Interviewer: The target is a DUF4440 domain-containing protein from Dysgonomonas. Its sequence: MKQEIIQCEEKFLQAFRSSDLKTLEEIMHDKLIYNNAYGKLLNKEMDFEDFRSANPVIETVESLEQEIELFDDTAIVSTVVYLKGLFMNHEVEDKIRFLRVWKKFGESWKVIGAASVGIK

The starting design is a 90-residue minibinder: MKEKMKELIKEAYEDYRNGKYIEGFEEVGEEYELDSFEYVQLAADFFRIILFNIDEYAELFIEKGAENEEDVEKVLSELFKEYVKEVKEQ

How does it sit?

Designer: Mainly on its third helix. Binder Phe37 and Val40 cover a hydrophobic patch around target Phe87 and Val92, Ser36 hydrogen-bonds to target Glu93 and Asp94, and Asp45 pairs with target Lys40. The first helix meets the target's Met88 to His90 stretch. Nothing here is measured in a lab; structures and outcomes alike are predictions. Each design alters the best binder so far, the template, and is compared with it.

Interviewer: Take Y13R with E38D. Binder Tyr13 hydrogen-bonds to target Ser53, and Glu38 grazes target Tyr38. Which way does predicted binding move?

Designer: Downward. Arg13 keeps the Ser53 bond and Asp38 gains a backbone hydrogen bond to target Tyr38, but backbone bonds to target His90 and Asp94 go missing elsewhere. This pair alone can't tell us which change is responsible.

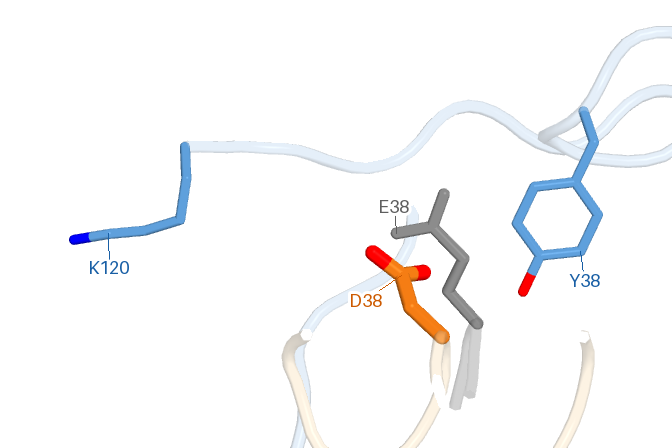
E38D beside target Tyr38 and Lys120, with the old side chain gray, the new one orange and target residues blue. The close-ups each come from a single predicted structure, whose polar contacts are dashed; the discussion ignores those that don't recur across predictions.

Interviewer: G19M replaces a loop glycine that skims target Met88, Asn89 and His90. Keep or toss?

Designer: Toss; predicted binding worsens sharply, and no reliable bound arrangement emerges. The loop may need glycine's unusual backbone angles, or simply lack room for methionine.

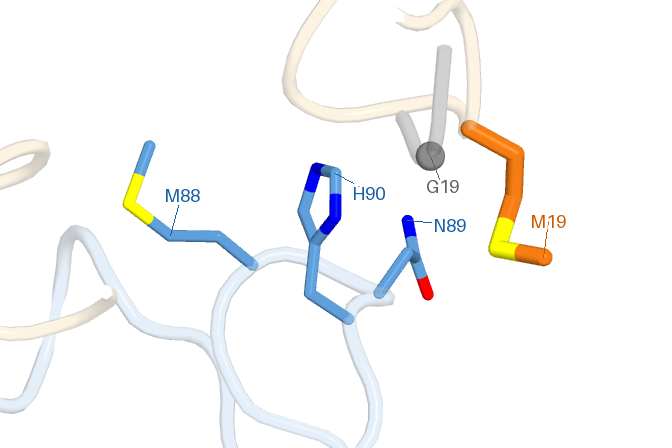
G19M with target Met88, Asn89 and His90.

Interviewer: Binder Glu33, in a loop, has no consistent contact with the target. Is predicted binding preserved, improved or reduced following E33Y?

Designer: Preserved, so the template stays. Tyr33 makes a backbone hydrogen bond to target Lys120, while binder Arg17 loses its bond to target Arg52. This peripheral position seems tolerant.

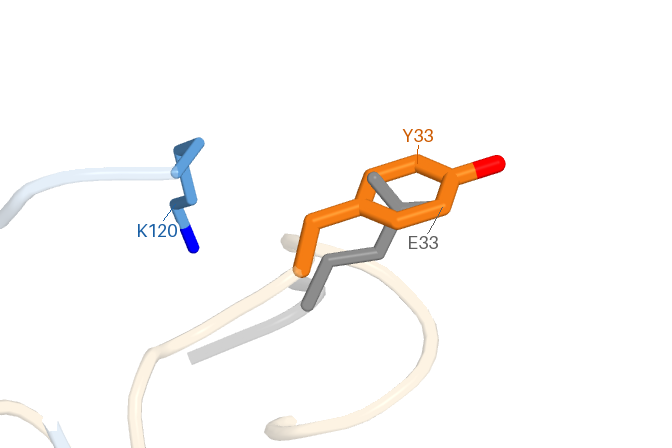
E33Y with target Lys120.

Interviewer: Binder Asn18, in the first helix, only brushes target Met88 and Asn89. Where does the expected affinity go with N18R?

Designer: Downward. Arg18 forms a backbone hydrogen bond to target Asn89, but binder Arg17 loses its bonds to target Asn89 and Arg52, and Lys20 its bond to target His90. Replacing the asparagine may unsettle the end of this helix.

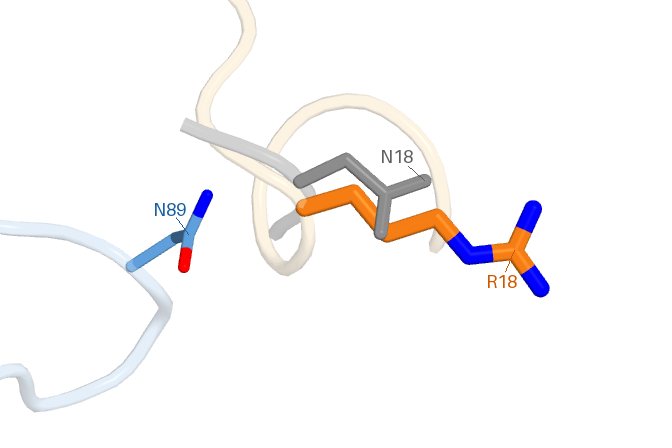
N18R with target Asn89.

Interviewer: Now D35E with V40N. Binder Asp35 lies near the similarly charged target Asp94, and Val40 rests on target Phe87 and Val92. Which direction does modelled binding take?

Designer: Steeply downward, with no dependable docking. A polar amide on a hydrophobic patch is a plausible cause, but Glu35 also retains the charge repulsion, and I can't separate the two.

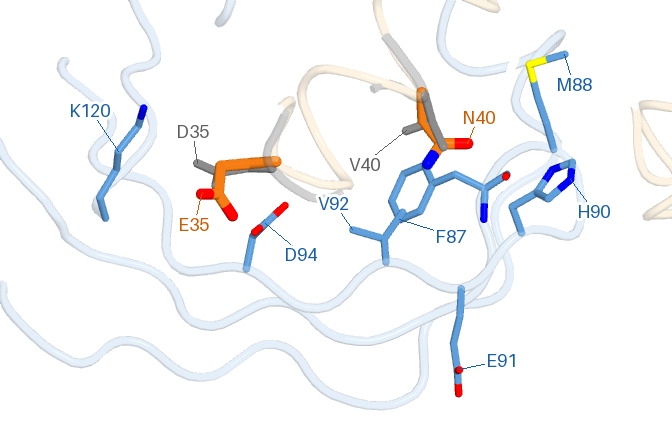
V40N and D35E with target residues including Phe87, Val92 and Asp94.

Interviewer: Binder Ser36, early in the third helix, touches target Val92 and hydrogen-bonds to target Asp94 and the backbone of Glu93. S36F: keep or toss?

Designer: Toss; computed binding worsens. Phe36 lies against target Val92 and Asp94 and keeps the backbone bond to Asp94, but the other two hydrogen bonds vanish. Extra surface apparently doesn't replace serine's small hydroxyl.

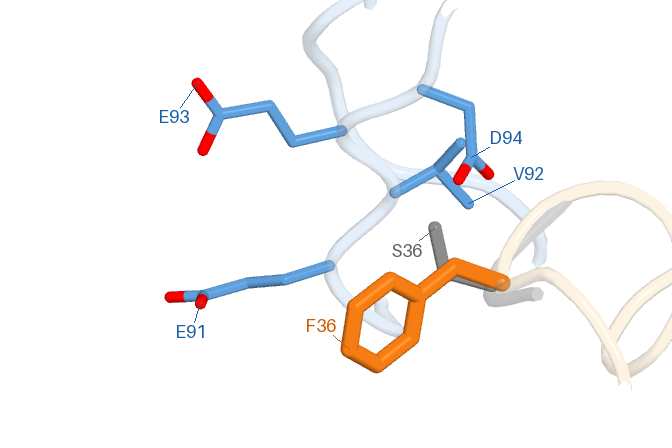
S36F with target Val92, Glu93 and Asp94.

Interviewer: V40R alters only the binder valine that sits on target Phe87 and Val92. Is modelled binding preserved, improved or reduced?

Designer: Greatly reduced, and the binder finds no convincing placement. Arginine is long and charged, so it probably can't be buried there. As with the asparagine design, the result suggests this spot needs a nonpolar side chain.

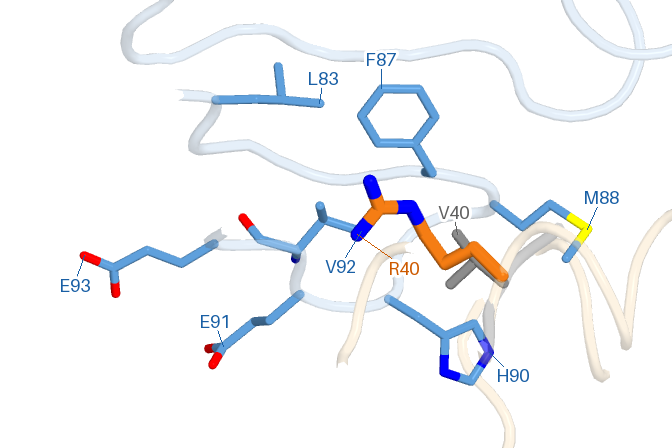
V40R laid onto the earlier design's pose, with target residues including Phe87, Met88 and Val92.

Interviewer: Binder Asp45, within the third helix, leans on target Lys40 and forms a salt bridge with it. How does predicted affinity move with D45P?

Designer: Downward. Pro45 touches target Asp50 instead, and the salt bridge is gone. Binder Ser36 also loses its bonds to target Asp94. Proline removes the charge and may distort the helix, which could explain that distant loss.

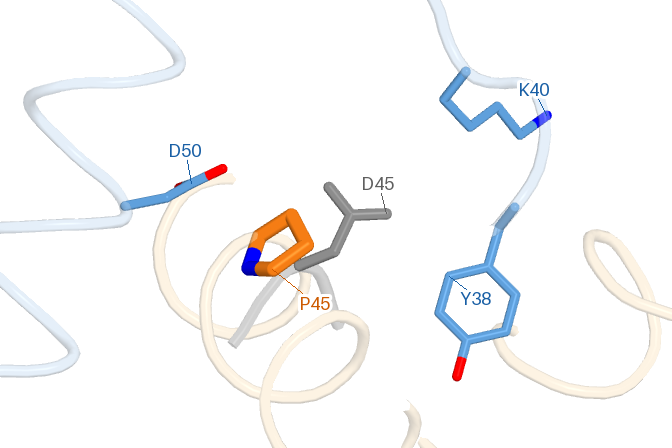
D45P with target Tyr38, Lys40 and Asp50.

Interviewer: Binder Ala43, on the same helix, hardly reaches target Met88. Which way does computed binding go with A43E?

Designer: Nowhere; it stays about flat, and the change isn't adopted. Glu43 contacts target Met88 and hydrogen-bonds to His90, but binder Tyr16, Lys20 and Tyr21 each lose a contact with that histidine. It looks like an even trade.

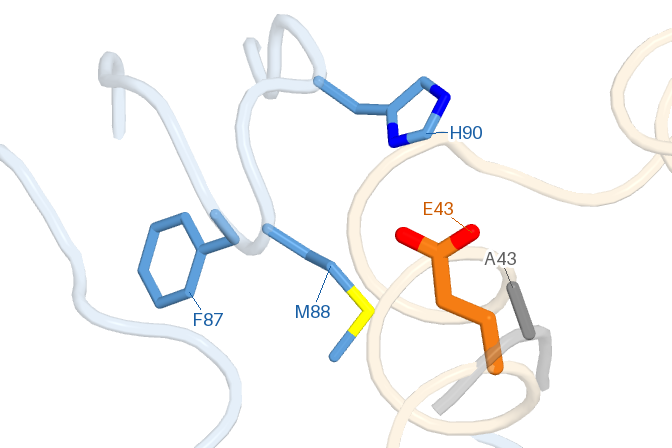
A43E with target Phe87, Met88 and His90.

Interviewer: S36Y replaces the binder serine that touches target Val92 and bonds to Glu93 and Asp94. Keep or toss?

Designer: Toss; binding is predicted to worsen. Like phenylalanine, Tyr36 covers target Val92 and Asp94 and keeps only the backbone bond. Its hydroxyl presumably sits too far out to do serine's job.

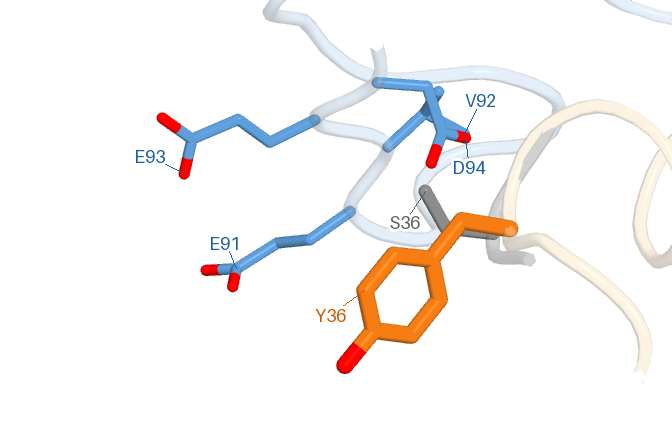
S36Y with target Val92, Glu93 and Asp94.

Interviewer: Take E38D alone, where the binder's glutamate just grazes target Tyr38. Is expected binding preserved, improved or reduced?

Designer: Improved, and this becomes the template. Asp38 settles against target Tyr38 and binder Val40 gains target Met88, although a few other contacts lapse. The shorter side chain may let the helix seat better. That also points to Y13R as the liability in the earlier pair.

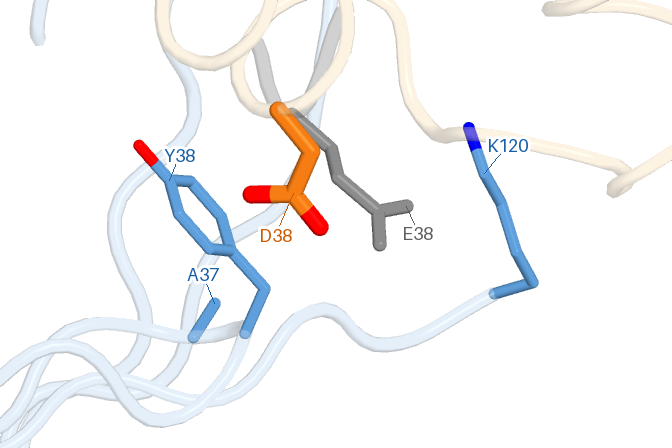
E38D with target Ala37, Tyr38 and Lys120.

Interviewer: In this template, binder Asp45 hydrogen-bonds to target Tyr38, salt-bridges to Lys40 and lies near the negative Asp50. Where does modelled affinity go with D45E?

Designer: Far downward. Glu45 makes only glancing contact with target Asn36, Lys40, Leu42 and Asp50, losing both the bridge and the hydrogen bond. The charge is unchanged, so one extra carbon likely puts the carboxylate out of position.

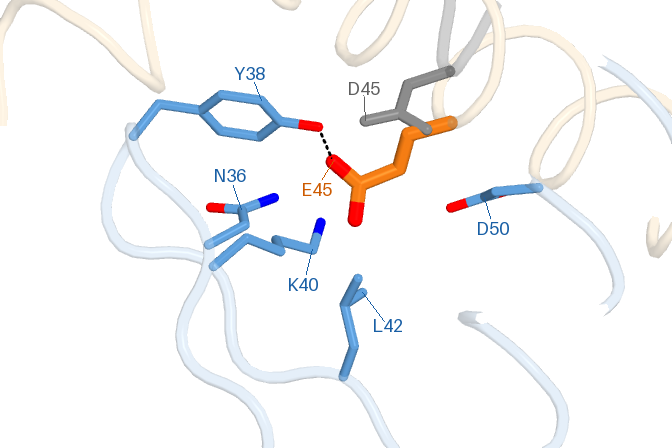
D45E with target residues including Tyr38, Lys40 and Asp50.

Interviewer: N18T swaps the binder asparagine at the fringe of target Met88 and Asn89. Which direction does predicted binding move?

Designer: Downward. Thr18 only brushes target Asn89, and binder Tyr13 and Arg17 actually gain contact with target Met88, so the contacts don't explain it. Since arginine also fares worse, asparagine may suit the local backbone shape.

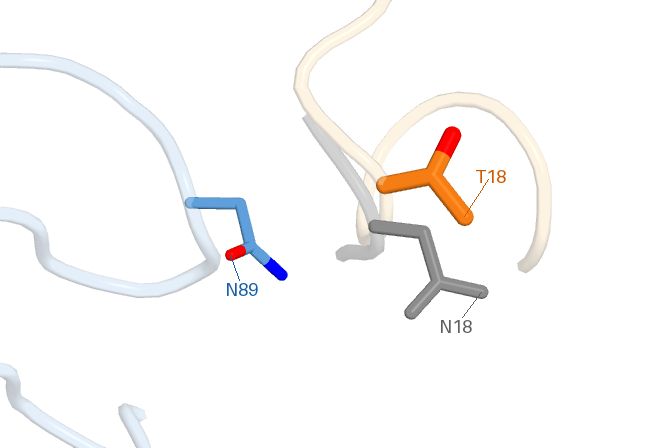
N18T with target Asn89.

Interviewer: Now R17I with D45N. Binder Arg17 has a backbone hydrogen bond to target Asn89, and Asp45 holds target Tyr38 and Lys40. Keep or toss?

Designer: Toss; modelled binding worsens severely, leaving no trustworthy complex. Neutral asparagine can't form the salt bridge, which fits the other replacements at 45, but Ile17 may contribute too.

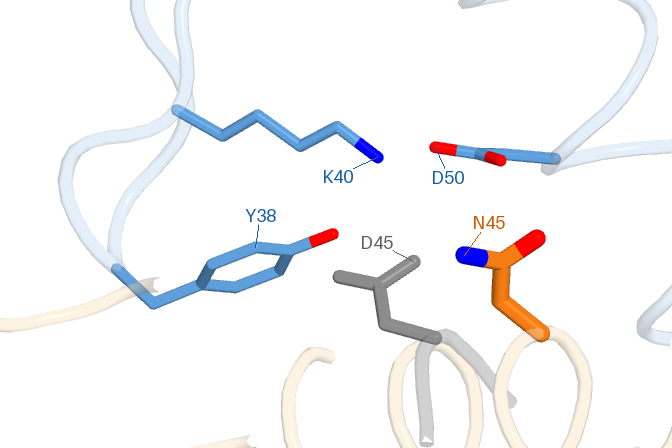
D45N with target Tyr38, Lys40 and Asp50.

Interviewer: Binder Tyr21, in a loop, rests on target His90, and Ala44 now only skims target Met88. Is computed binding preserved, improved or reduced following Y21F with A44E?

Designer: Reduced. Phe21 scarcely meets target His90. Glu44 contacts target Met88 and hydrogen-bonds to Ser53, but brings a negative charge close to Asp50. That repulsion might outweigh the new bond, though neither change is isolated.

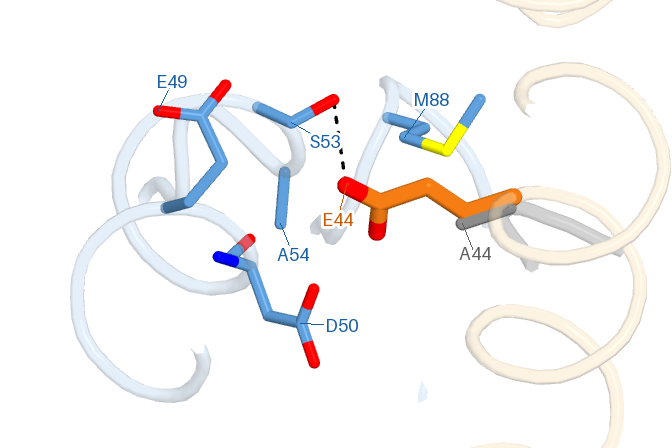
A44E with target residues including Asp50, Ser53 and Met88.

Interviewer: Take Y16F with Y21V. Both binder tyrosines lie against target His90; Tyr16 also touches target Met88 and makes a backbone bond to His90. How does expected affinity move?

Designer: Upward, and both changes enter the template. Phe16 keeps the packing and backbone bond with target His90. Val21 has no lasting target contact, while binder Val40 gains target His90 and Ser36 regains target Val92. Trimming the tyrosines may let the third helix nestle closer, but the credit belongs to the pair.

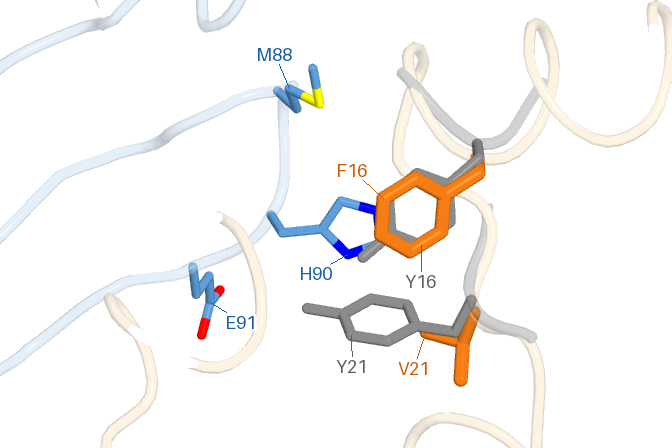
Y16F and Y21V with target Met88, His90 and Glu91.

Interviewer: F16S replaces that binder ring, which sits on target His90 beside the backbone bond. Which way does modelled binding go?

Designer: Sharply downward, without any credible bound structure. Serine could in principle make the same backbone bond, so the ring's bulk probably matters, covering the histidine and perhaps bracing the binder's own fold.

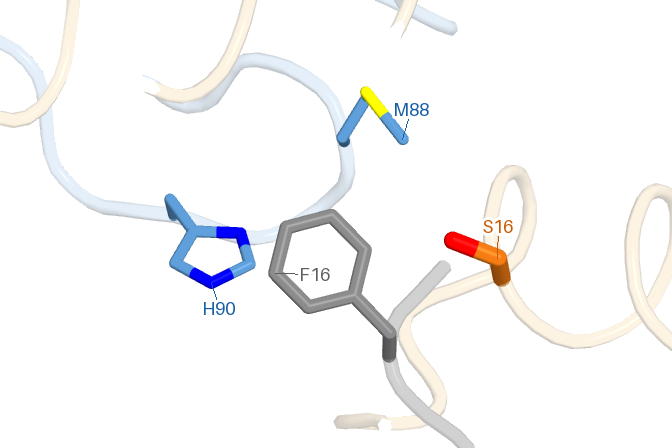
F16S with target Met88 and His90.

Interviewer: Binder Met5, early in the first helix, makes no regular contact with the target. M5A: keep or toss?

Designer: Keep; predicted binding improves, and this is the new template. Ala5 is also away from the target, so contacts offer no explanation. Alanine favors helices and might steady the fold, but that is a guess.

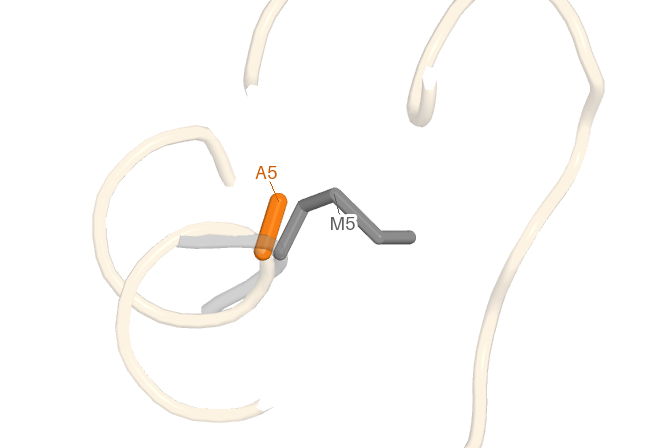
M5A, with no target residue close enough to be drawn.

Interviewer: Now F16T with D38Y. Binder Phe16 packs against and backbone-bonds to target His90, and Asp38 rests on target Tyr38. Is predicted binding preserved, improved or reduced?

Designer: Greatly reduced. Thr16 loses target His90 and only grazes Met88, while the binder's new Tyr38 lies against target Ala37 and Tyr38. Given the serine result, I suspect the missing ring at 16, though the bulkier residue at 38 may share the blame.

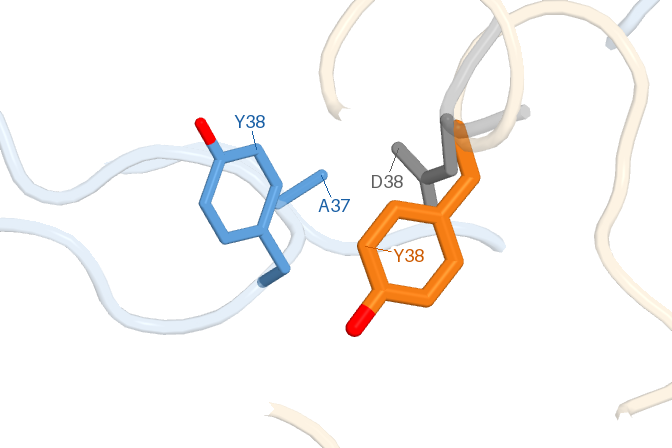
D38Y with target Ala37 and Tyr38.

Interviewer: Which design comes out best overall?

Designer: The one carrying M5A, Y16F, Y21V and E38D. Its interface is confidently modelled, and its predicted binding is far better than the starting design's. The sequence: MKEKAKELIKEAYEDFRNGKVIEGFEEVGEEYELDSFDYVQLAADFFRIILFNIDEYAELFIEKGAENEEDVEKVLSELFKEYVKEVKEQ

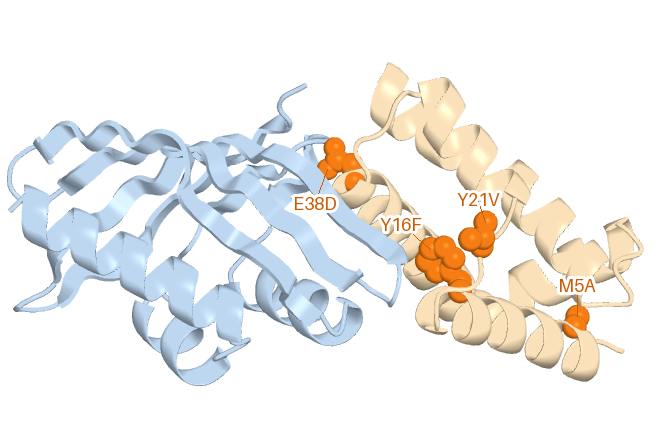
The whole final complex, target pale blue and binder pale orange, with side chains that differ from the start shown as orange spheres.

Interviewer: So what does this target want from a binder?

Designer: The predictions favor a helix with a nonpolar center and precisely placed polar groups on either side. Binder Phe37, never varied here, covers target Leu83, Phe87, Val92 and Ile96, with compact Val40 against target Phe87, Met88 and His90. On one side, a small serine at 36 bonds to target Glu93 and Asp94. On the other, aspartate at 45 reaches target Lys40 and Tyr38, and Arg48 pairs with target Asp50. Aspartate also beats glutamate at 38, against target Tyr38.

Beyond that helix, they favor an aromatic ring at 16 on target His90, with Asn18 and Gly19 left alone. Valine at 21 does well alongside Phe16, and alanine at 5 helps for reasons the contacts don't reveal.

They disfavor aromatics at 36, charge and probably polarity at 40, small polar residues at 16, and even conservative replacements at 45. Added contacts aren't enough on their own: several designs gain them and are predicted to bind no better.